Binder design against ribonuclease VapC, one change at a time

The target is ribonuclease VapC, and its sequence is: MIGLDTNVLVRYIMQDEAKQAAKATKLIEGLTAQEPGFITLVSVVELVWVLSSSYDLAREQVVQALDVILRSKQLVVDQAEHVVRALRAYGAGSADFADCLIERTAVAAGCTKTMTFDVGASKTAGMTLIQ
The binder we start from, a 79-residue miniprotein, is: FNIRENSLLLRLLTVRLAYLGFSPEEIEEYKRRLKAILRDAYANADSPDIEERYQRAMRELNEEADRIHEERQRERAQQ

Structure prediction before any mutation:
């Protein structure tokens, strides 16, 4: 199992740097369920940010790209069950993906609530607004 | 050279071409072209020139899409 950096994923998804895209493609297409690529939680957050902020993809488009990755047998996403839930909340609302994932990972660690100043996060990401 | 005929790239192409402003009909044409490229690479995996042929075909496809996008951006800037 090998780790995949965010830039490798971006080159593969966006195919926007011909030489690096070809190398990323060769690497990823050579992975299998027996010898998969691993995507850390930090890289998932960075990937969503890069796609939304640097490439201006709409929430639906970001969700679609991440869904392809999450359904792939050759790619293992760290804490995939929490990433899926965070991605659904991200696609359905106005909260940032990082906020959605913060909430999901806090629950997994045993937190009873996650505090926020963001009204949107309190309504769509499951956080509790500081009054 | 080991390219899957059912590559993830087929699913991801919709995302990228929608970003570049392509219509659903245009996206389907590019998906057909990509499928042909992947099929050639899969069927000829043992050929000594397949990696170079694959890379050239992919470069041509992506550069054409980028050129069309850039041209459309210039046309919108002039309106």
């Amino acid at each position: 199992m090998i780790g995949l950096d965010t830039n490798v994923l971006v080159r593969y998804i966006m195919q926007d740097e011909a030489k690096q895209a070809a190398k990323a493609t060769k690497l990823i297409e050579g992975l299998t369920a027996q010898e998969p690529g691993f995507i850390t939680l930090v890289s998932v957050v960075e990937l969503v940010w890069v796609l939304s902020s640097s490439y201006d993809l709409a929430r639906e488009q970001v969700v679609q790209a991440l869904d392809v990755i999450l359904r792939s047998k050759q790619l293992v996403v760290d804490q995939a069950e929490h990433v899926v839930r965070a991605l659904r909340a991200y696609g359905a609302g106005s909260a940032d993906f990082a906020d959605c994932l913060i909430e999901r990972t806090a629950v997994a660690a045993g937190c009873t609530k996650t505090m926020t100043f963001d009204v949107g996060a309190s309504k769509t990401a499951g956080m509790t607004l500081i009054q | 050279f080991n390219i899957r005929e059912n590559s993830l790239l087929l699913r991801l192409l919709t995302v990228r071409l929608a970003y570049l402003g392509f219509s659903p009909e245009e996206i389907e044409e590019y998906k057909r072209r990509l499928k042909a490229i992947l099929r050639d690479a899969y069927a000829n995996a043992d050929s000594p020139d397949i990696e170079e042929r694959y890379q050239r075909a992919m470069r041509e496809l992506n550069e054409e899409a980028d050129r069309i996008h850039e041209e459309r951006q210039r046309e919108r800037a002039q309106q």
Everything you will hear about structure and binding comes from computation; none of it has been measured.

1. We begin with R4->P + Y19->L + N62->Q, a design that is predicted to impair binding relative to the start, our first incumbent. In the incumbent, R4 on helix 1 uses its backbone to hydrogen-bond the target's E29 and its side chain to reach the backbone of L31. Y19, on helix 2, rests on the target's L57, and N62, on helix 4, only grazes Q15. The new design has no pose reliable enough to read contacts from. One likely cost is arginine's long charged side chain, which proline can't replace, but three mutations moved together. The incumbent stays.

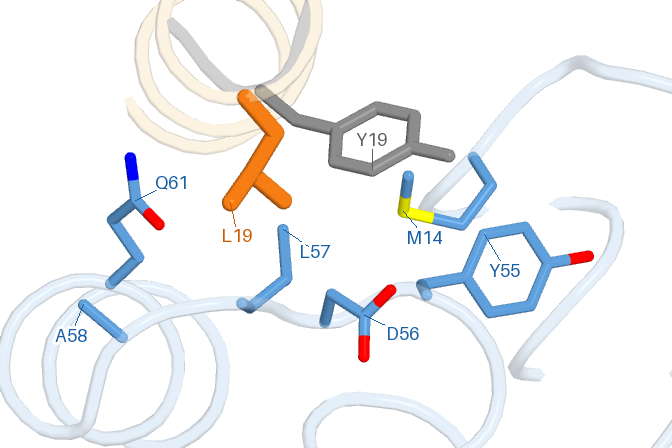
Y19->L laid onto the earlier design's pose, with the old side chain in gray, the new one in orange and the target's M14, Y55, D56, L57, A58 and Q61 in blue. Here and below, any dashes link polar atoms that lie close in one sampled model; the description keeps to bonds found in a majority of the models.

2. Next comes L12->F + V15->T + R59->K, and the score calls it level with the incumbent. L12 sits on helix 2 against the target's Y12, I13, A65 and V68, a largely greasy patch. Phenylalanine keeps all four contacts and adds I69. Three residues along, V15 lies against Q61, Q64 and A65, while threonine makes only light contact with L57 and Q61. R59, on helix 4, has little contact to lose. Perhaps a gain at 12 is offset by the more polar side chain at 15, though this design can't separate them. Nothing is carried forward.

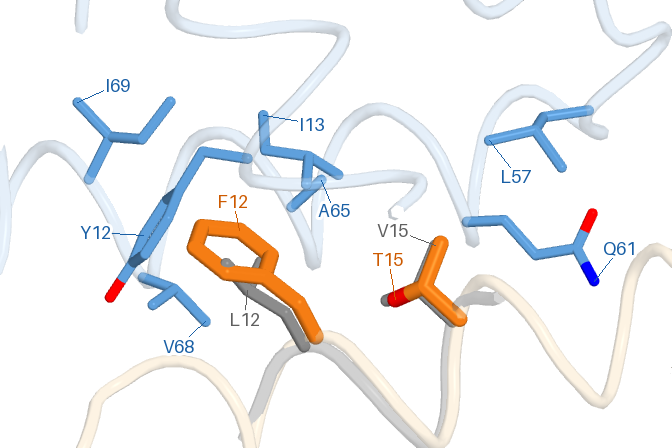
L12->F and V15->T, with the target's Y12, I13, L57, Q61, A65, V68 and I69.

3. Now R11->E + L12->F + V15->I, which is predicted to improve binding and becomes the incumbent. All three positions are on helix 2, and all three keep their neighbors: E11 stays against the target's V68, F12 against Y12, I13, A65 and V68, and I15 against Q61, Q64 and A65. What changes is the side chain. F12 brings a larger aromatic surface to a greasy patch, and I15 is a slightly bigger hydrophobic than valine, which plausibly helps. The charge reversal at 11 may matter too, and the score can't divide the credit. From here on, the incumbent carries E11, F12 and I15.

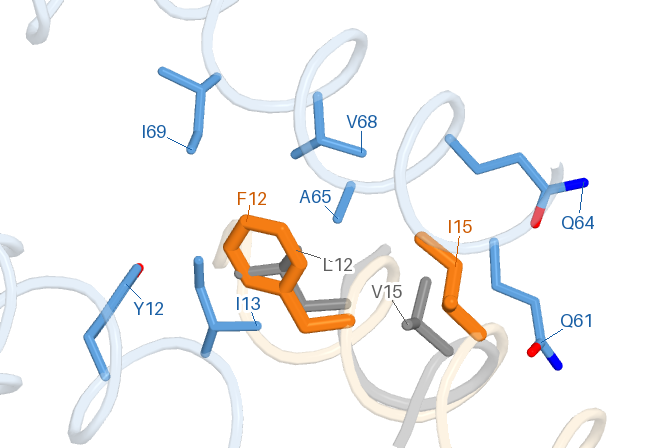
L12->F and V15->I, with the target's Y12, I13, Q61, Q64, A65, V68 and I69.

4. The following design is R16->A + Y19->K + E51->K, and by the model it is far less likely to bind. Before the change, R16 on helix 2 hydrogen-bonds the backbone of the target's M14 and lies along that residue. Y19 covers D56 and L57, and E51, on helix 4, forms a salt bridge with K26. Afterwards the pose is too uncertain to read. The chemistry offers an inference: alanine can't make arginine's hydrogen bond, and a lysine at 51 would set positive charge near the target's positive K26. How much each mutation costs is unknown. The incumbent holds.

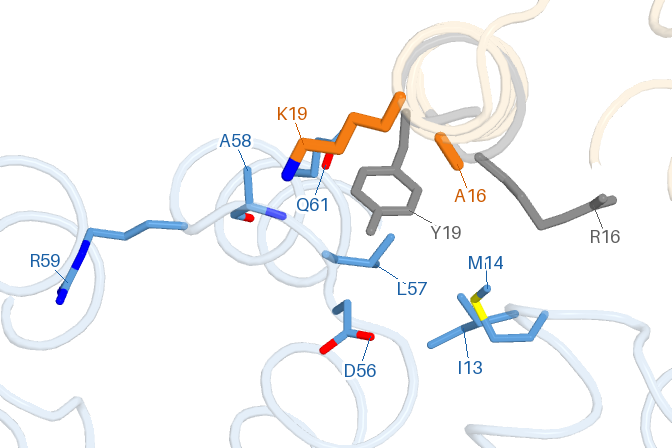
Y19->K and R16->A laid onto the earlier design's pose, with the target's I13, M14, D56, L57, A58, R59 and Q61.

5. We turn to R4->M + L8->N + L9->F, which scores far below the incumbent. R4 is the helix 1 residue that hydrogen-bonds around the target's E29 and L31. L8 and L9 open helix 2: L8 touches Y12, V68 and S72, and L9 touches Y12 and Q15. Again no trustworthy pose comes back. Asparagine puts a polar group where leucine met the greasy V68, and methionine gives up arginine's charge, so either could contribute. The incumbent is unchanged.

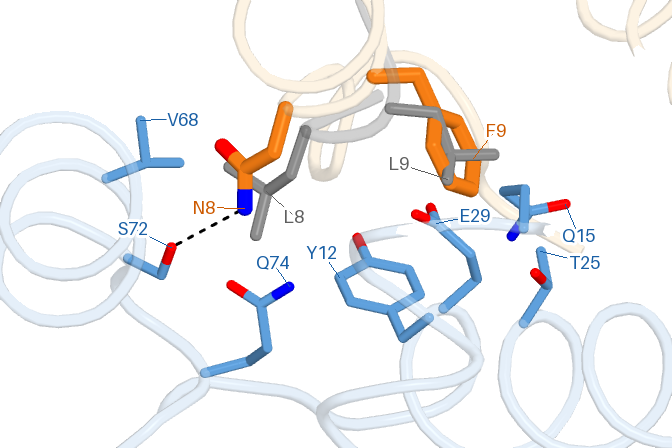
L8->N and L9->F, with the target's Y12, Q15, T25, E29, V68, S72 and Q74.

6. Here is E11->R + M58->I, inferior to the incumbent by the score. Position 11 returns to arginine and still lies against the target's V68. On helix 4, I58 grazes Q15 just as M58 did. Elsewhere, L8 loses its contact with V68. The target's R71 is close to position 11, so a second positive charge there is a reasonable suspect, although the mutation at 58 came along with it. E11 and M58 remain.

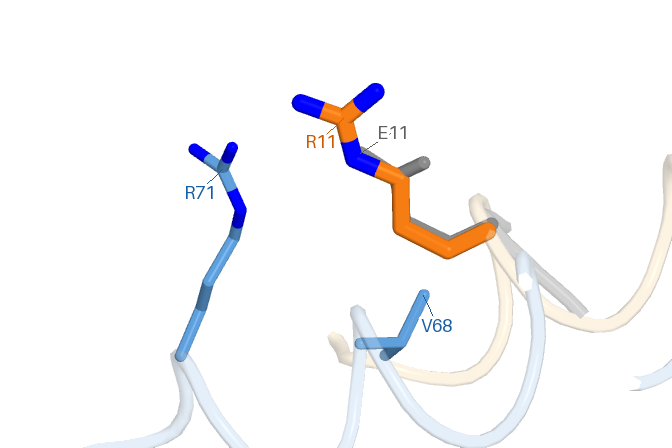
E11->R, with the target's V68 and R71.

7. A single mutation now, F1->Y, and it is predicted to impair binding. F1 sits in the loop at the binder's start, against the target's K26. Tyrosine is the same ring with a hydroxyl added, yet Y1 finds no lasting partner on the target. Other contacts go as well: L8 with V68, the hydrogen bond from R16 to the backbone of M14, and the salt bridge between E51 and K26. The loss is attributable to this one change, but the contacts don't say why a hydroxyl should cost so much. F1 stays.

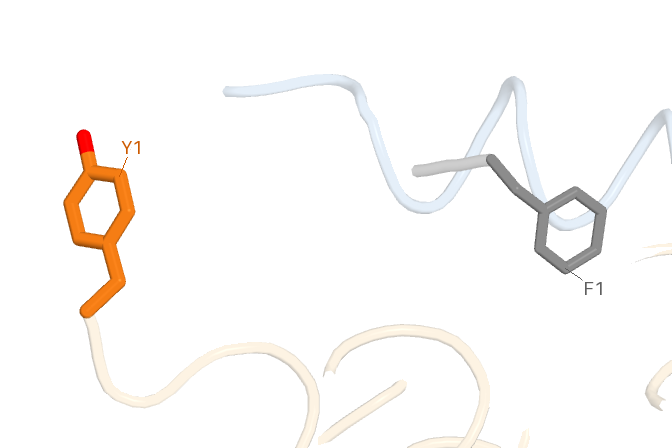
F1->Y, with the old binder laid onto the new pose; no target residue is close enough to be drawn.

8. Next, F1->I + F12->A, and the model considers this design far less likely to bind. F1 had been touching the target's K26, and F12 had been filling the patch formed by Y12, I13, A65 and V68. The new pose can't be trusted for contacts. Alanine is much smaller than phenylalanine and would leave most of that greasy surface uncovered, a likely part of the damage, with the loss of F1's ring possibly adding to it. We keep both phenylalanines.

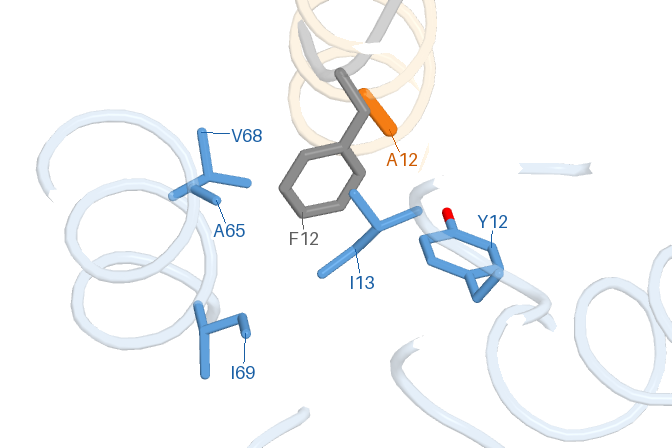
F12->A, with the target's Y12, I13, A65, V68 and I69.

9. Consider A18->E + M58->L, superior to the incumbent by the score and therefore the new incumbent. On helix 2, A18 hardly meets the target's Q61, whereas E18 hydrogen-bonds it. On helix 4, L58 makes light contact with Q15 and T25. Further contacts appear around them: E11 forms a salt bridge with R71, Y54 hydrogen-bonds E29, and the side chain of Q55 hydrogen-bonds the backbone of A22. A longer polar side chain facing a glutamine is a sensible reason for improvement, but L58 may share in it. Both E18 and L58 go forward.

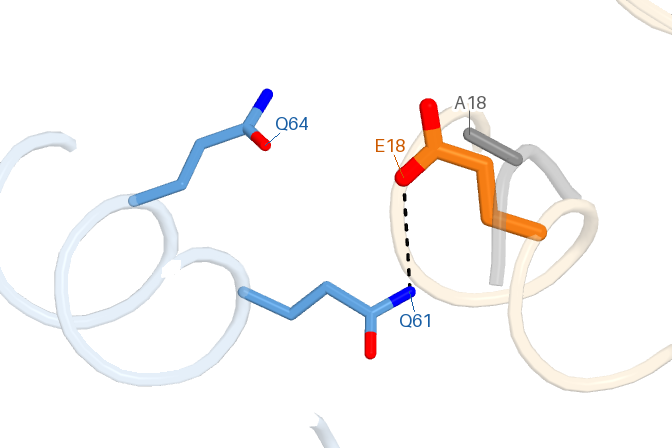
A18->E, with the target's Q61 and Q64.

10. This design is F12->W + N62->Q, and it scores far below the incumbent. F12 is settled among the target's Y12, I13, A65 and V68, and N62, on helix 4, now hydrogen-bonds Q15. Neither replacement gives a pose we can rely on. Tryptophan is aromatic too, but bulkier, so it may be too large for this patch. Glutamine keeps the amide on a longer side chain, and its share of the loss can't be isolated. F12 and N62 stay.

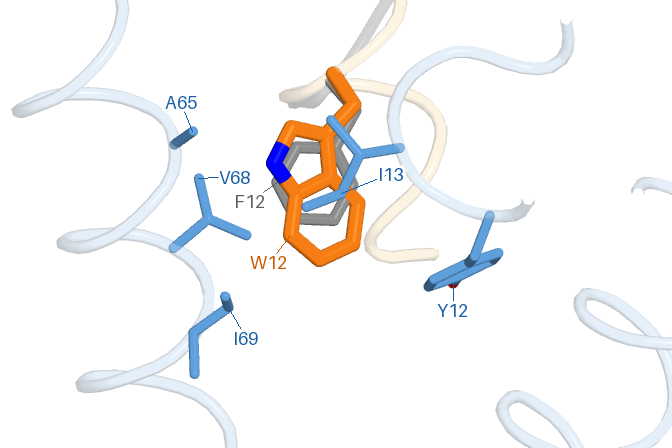
F12->W, with the target's Y12, I13, A65, V68 and I69.

11. We now try E18->A + L58->E, which is predicted to impair binding severely. At 18, the hydrogen bond to the target's Q61 disappears and alanine makes only slight contact. At 58, the new glutamate sits near E29, negative beside negative. L9 also lets go of Q15, E51 of K26, and Y54 of its hydrogen bond to E29. Like charges repel, so E58 is a natural suspect, with the lost hydrogen bond at 18 perhaps compounding it. The incumbent keeps E18 and L58.

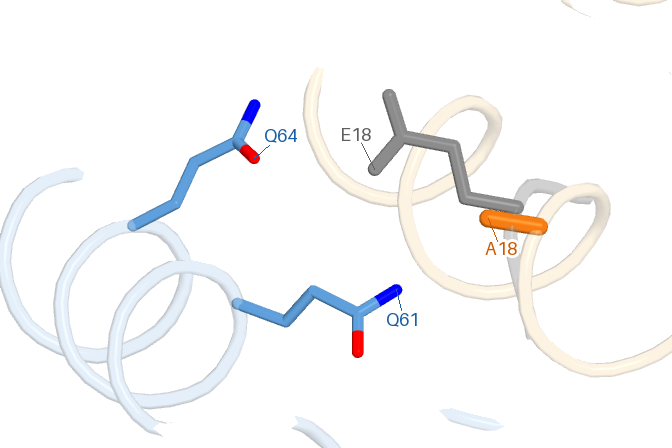
E18->A, with the target's Q61 and Q64.

12. On helix 1, I3->V leaves predicted binding essentially unchanged. I3 lies against the target's E29; valine, slightly shorter, touches it more lightly. Meanwhile Y54 on helix 4 comes to rest on the same glutamate. The two side chains are both hydrophobic and close in size, which fits the flat result. The incumbent keeps I3.

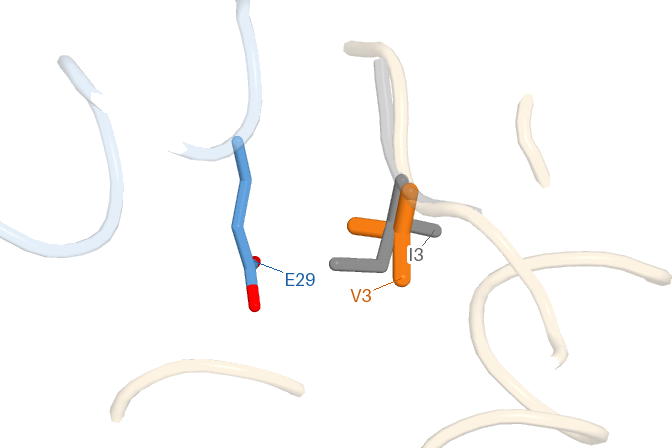
I3->V, with the target's E29.

13. Another single mutation, R16->K, is a near tie by the score. R16 hydrogen-bonds the backbone of the target's M14 and lies against that residue. Lysine keeps the hydrogen bond and gives up the rest. Nearby, Y19 trades M14 for D56 and gains a hydrogen bond to the backbone of Y55, while N62 loses its hydrogen bond to Q15. Both side chains are long and positively charged, so it is reasonable that one can stand in for the other. R16 is retained.

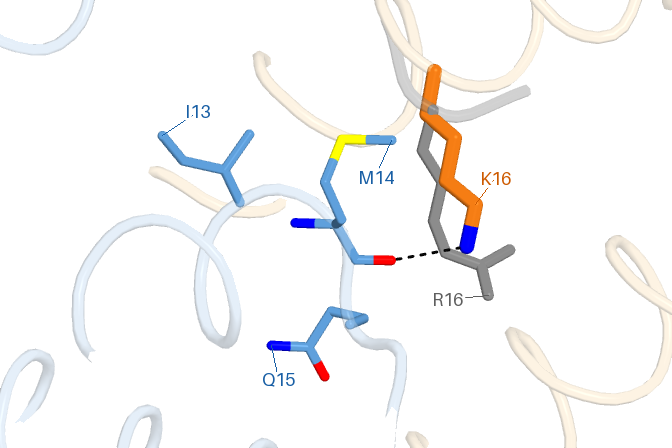
R16->K, with the target's I13, M14 and Q15.

14. With L8->I + Y19->L, the model again sees no real difference. I8 stays on the target's Y12 and S72 and exchanges Q74 for V68. L19 keeps L57 but drops M14 and Y55. The salt bridge from E11 to R71 and the hydrogen bond from Y54 to E29 also go, yet the score hardly moves. Isoleucine and leucine are alike in size and greasiness, which may be why position 8 tolerates the swap. L8 and Y19 remain in the incumbent.

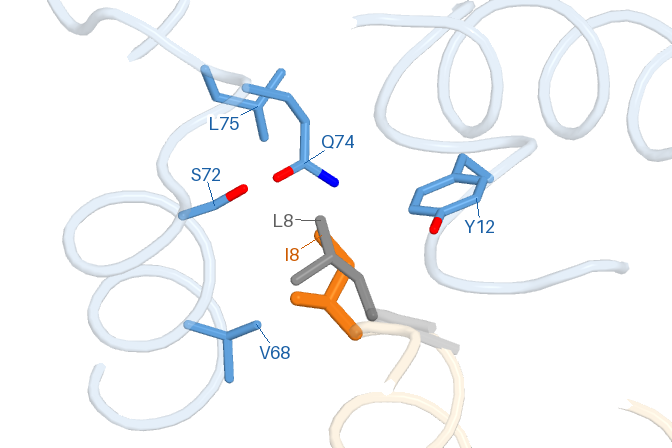
L8->I, with the target's Y12, V68, S72, Q74 and L75.

15. Away from the interface, on helix 3, A41->V is predicted to improve binding, and it becomes the incumbent. Neither alanine nor valine has a lasting contact with the target. The differences lie elsewhere: the backbone of N6 hydrogen-bonds Q74, S7 settles on E29, and the backbone of L8 hydrogen-bonds Y12. Against that, two salt bridges vanish, E11 with R71 and E51 with K26. The contacts don't show how a change at 41 brings this about. V41 is carried forward.

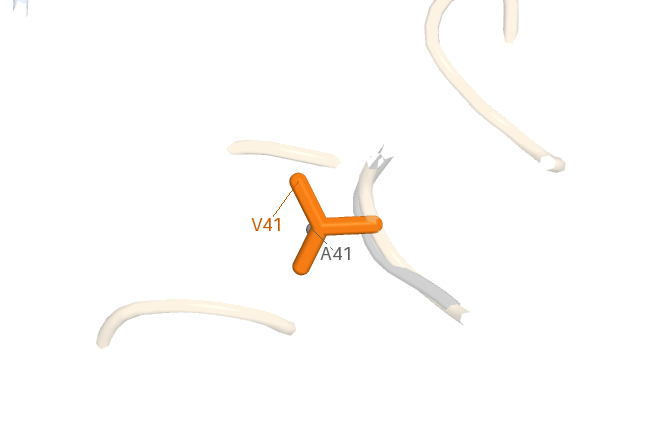
A41->V; no target residue is close enough to be drawn.

16. Here we have L9->K + E11->Q + Y19->H, far inferior to the incumbent by the score. On paper, it gains plenty. K9 keeps the target's Y12, hydrogen-bonds T25 and forms a salt bridge with E29; Q11 hydrogen-bonds R71; H19 hydrogen-bonds the backbone of Y55. But L9's contact with Q15 is gone, as are Y19's with M14 and the side of Y55, and N6 and S7 lose their holds on Q74 and E29. New polar contacts evidently don't make up for what is lost, perhaps because greasy surface was given up. The incumbent stands.

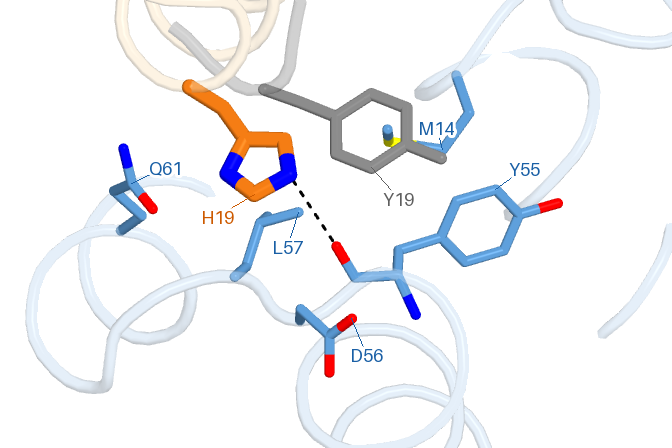
Y19->H, with the target's M14, Y55, D56, L57 and Q61.

17. Take L8->W + Q55->Y + N62->L: by the model, this design is far less likely to bind. W8 keeps the target's V68 and S72 but loses Y12, including the backbone hydrogen bond. Y55 moves to K26 and abandons A22, and L62 touches Q15 without hydrogen-bonding it. N6 and S7 also lose contacts, with Q74 and E29. Tryptophan's bulk at 8 and the missing polar groups at 55 and 62 are all plausible causes. None of the three mutations is kept.

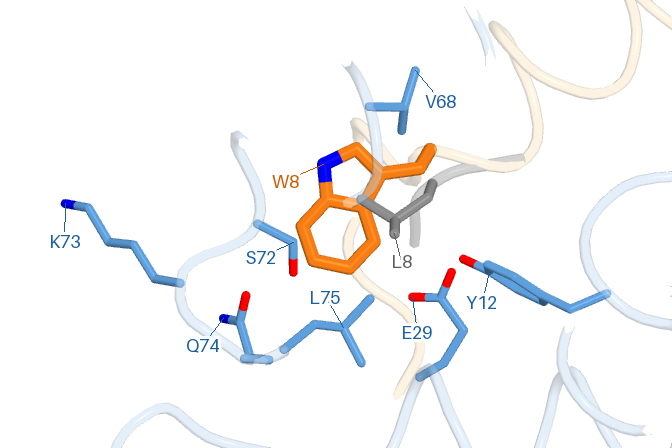
L8->W, with the target's Y12, E29, V68, S72, K73, Q74 and L75.

18. In the loop before helix 2, S7->K scores below the incumbent. S7 hydrogen-bonds the target's E29 and lies against it. Lysine's positive charge might be expected to suit a glutamate, yet K7 makes no lasting contact. The backbone hydrogen bonds from N6 to Q74 and from L8 to Y12 go too. The small serine may simply fit this spot better than a long side chain. S7 stays.

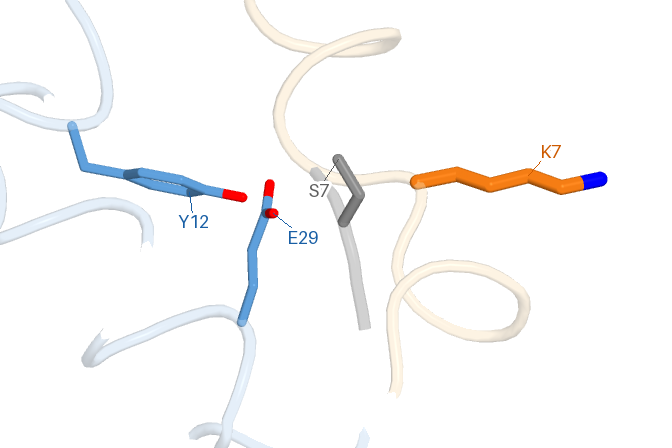
S7->K, with the target's Y12 and E29.

19. On helix 1, E5->L makes no appreciable difference to the score. E5 has no lasting contact with the target, while L5 rests on E29. N6 and E29 now hydrogen-bond backbone to backbone, and E51 regains its salt bridge with K26, but Q55 loses its hydrogen bond to the backbone of A22. Gains and losses may roughly cancel. The incumbent keeps E5.

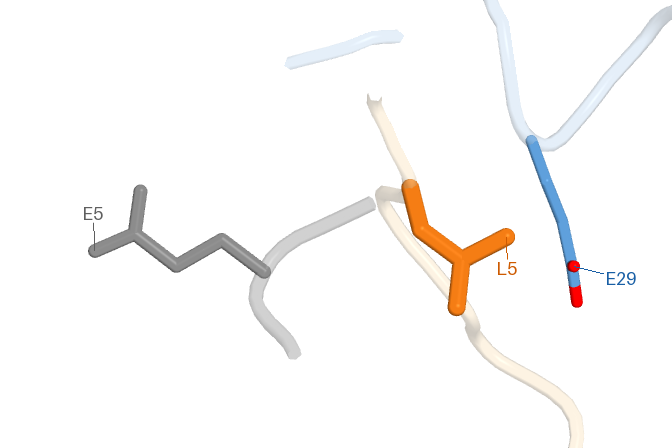
E5->L, with the old binder laid onto the new pose and the target's E29.

The best design overall is therefore the one that arrived with A41->V. It carries R11->E, L12->F, V15->I, A18->E, M58->L and A41->V, and is predicted to bind far better than the start. Its sequence is: FNIRENSLLLEFLTIRLEYLGFSPEEIEEYKRRLKAILRDVYANADSPDIEERYQRALRELNEEADRIHEERQRERAQQ

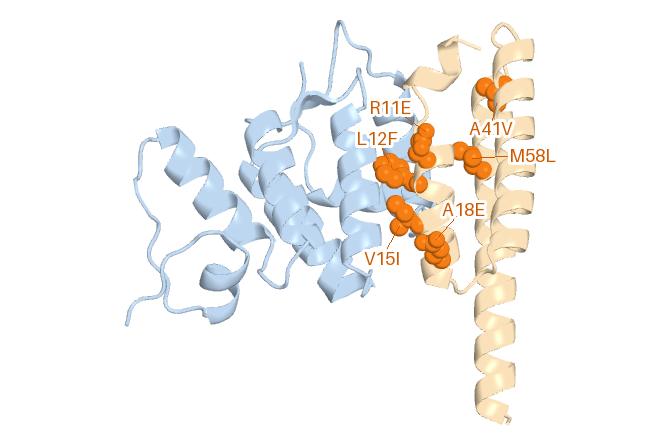
The whole final complex, target in pale blue and binder in pale orange, with the side chains that differ from the start as orange spheres.

So what does this target want from a binder? The predictions favor a helix 2 that is greasy at its core and polar around it. Position 12 wants phenylalanine against Y12, I13, A65 and V68; alanine and tryptophan both appear in designs that fall far behind, though always with company. Position 15 suits a branched hydrophobic such as isoleucine. Leucine serves at 8 and 9, and isoleucine seems tolerated at 8. Position 16 wants a long positive side chain, arginine or lysine, to reach the backbone of M14. A glutamate at 18 can hydrogen-bond Q61, and a glutamate at 11 looks preferable to arginine near R71, with some doubt because other mutations came along. At 19, tyrosine is a safe choice and leucine may do.

Around E29, keep the small serine at 7, and avoid negative charge at 58, where leucine does well. On helix 4, Q55 and N62 offer hydrogen bonds to A22's backbone and to Q15, and are worth keeping. F1 is better left alone, and V41 helps for reasons the contacts don't reveal. Above all, be wary of trading greasy contact for new polar bonds: a design can gain several and still be predicted to bind far worse.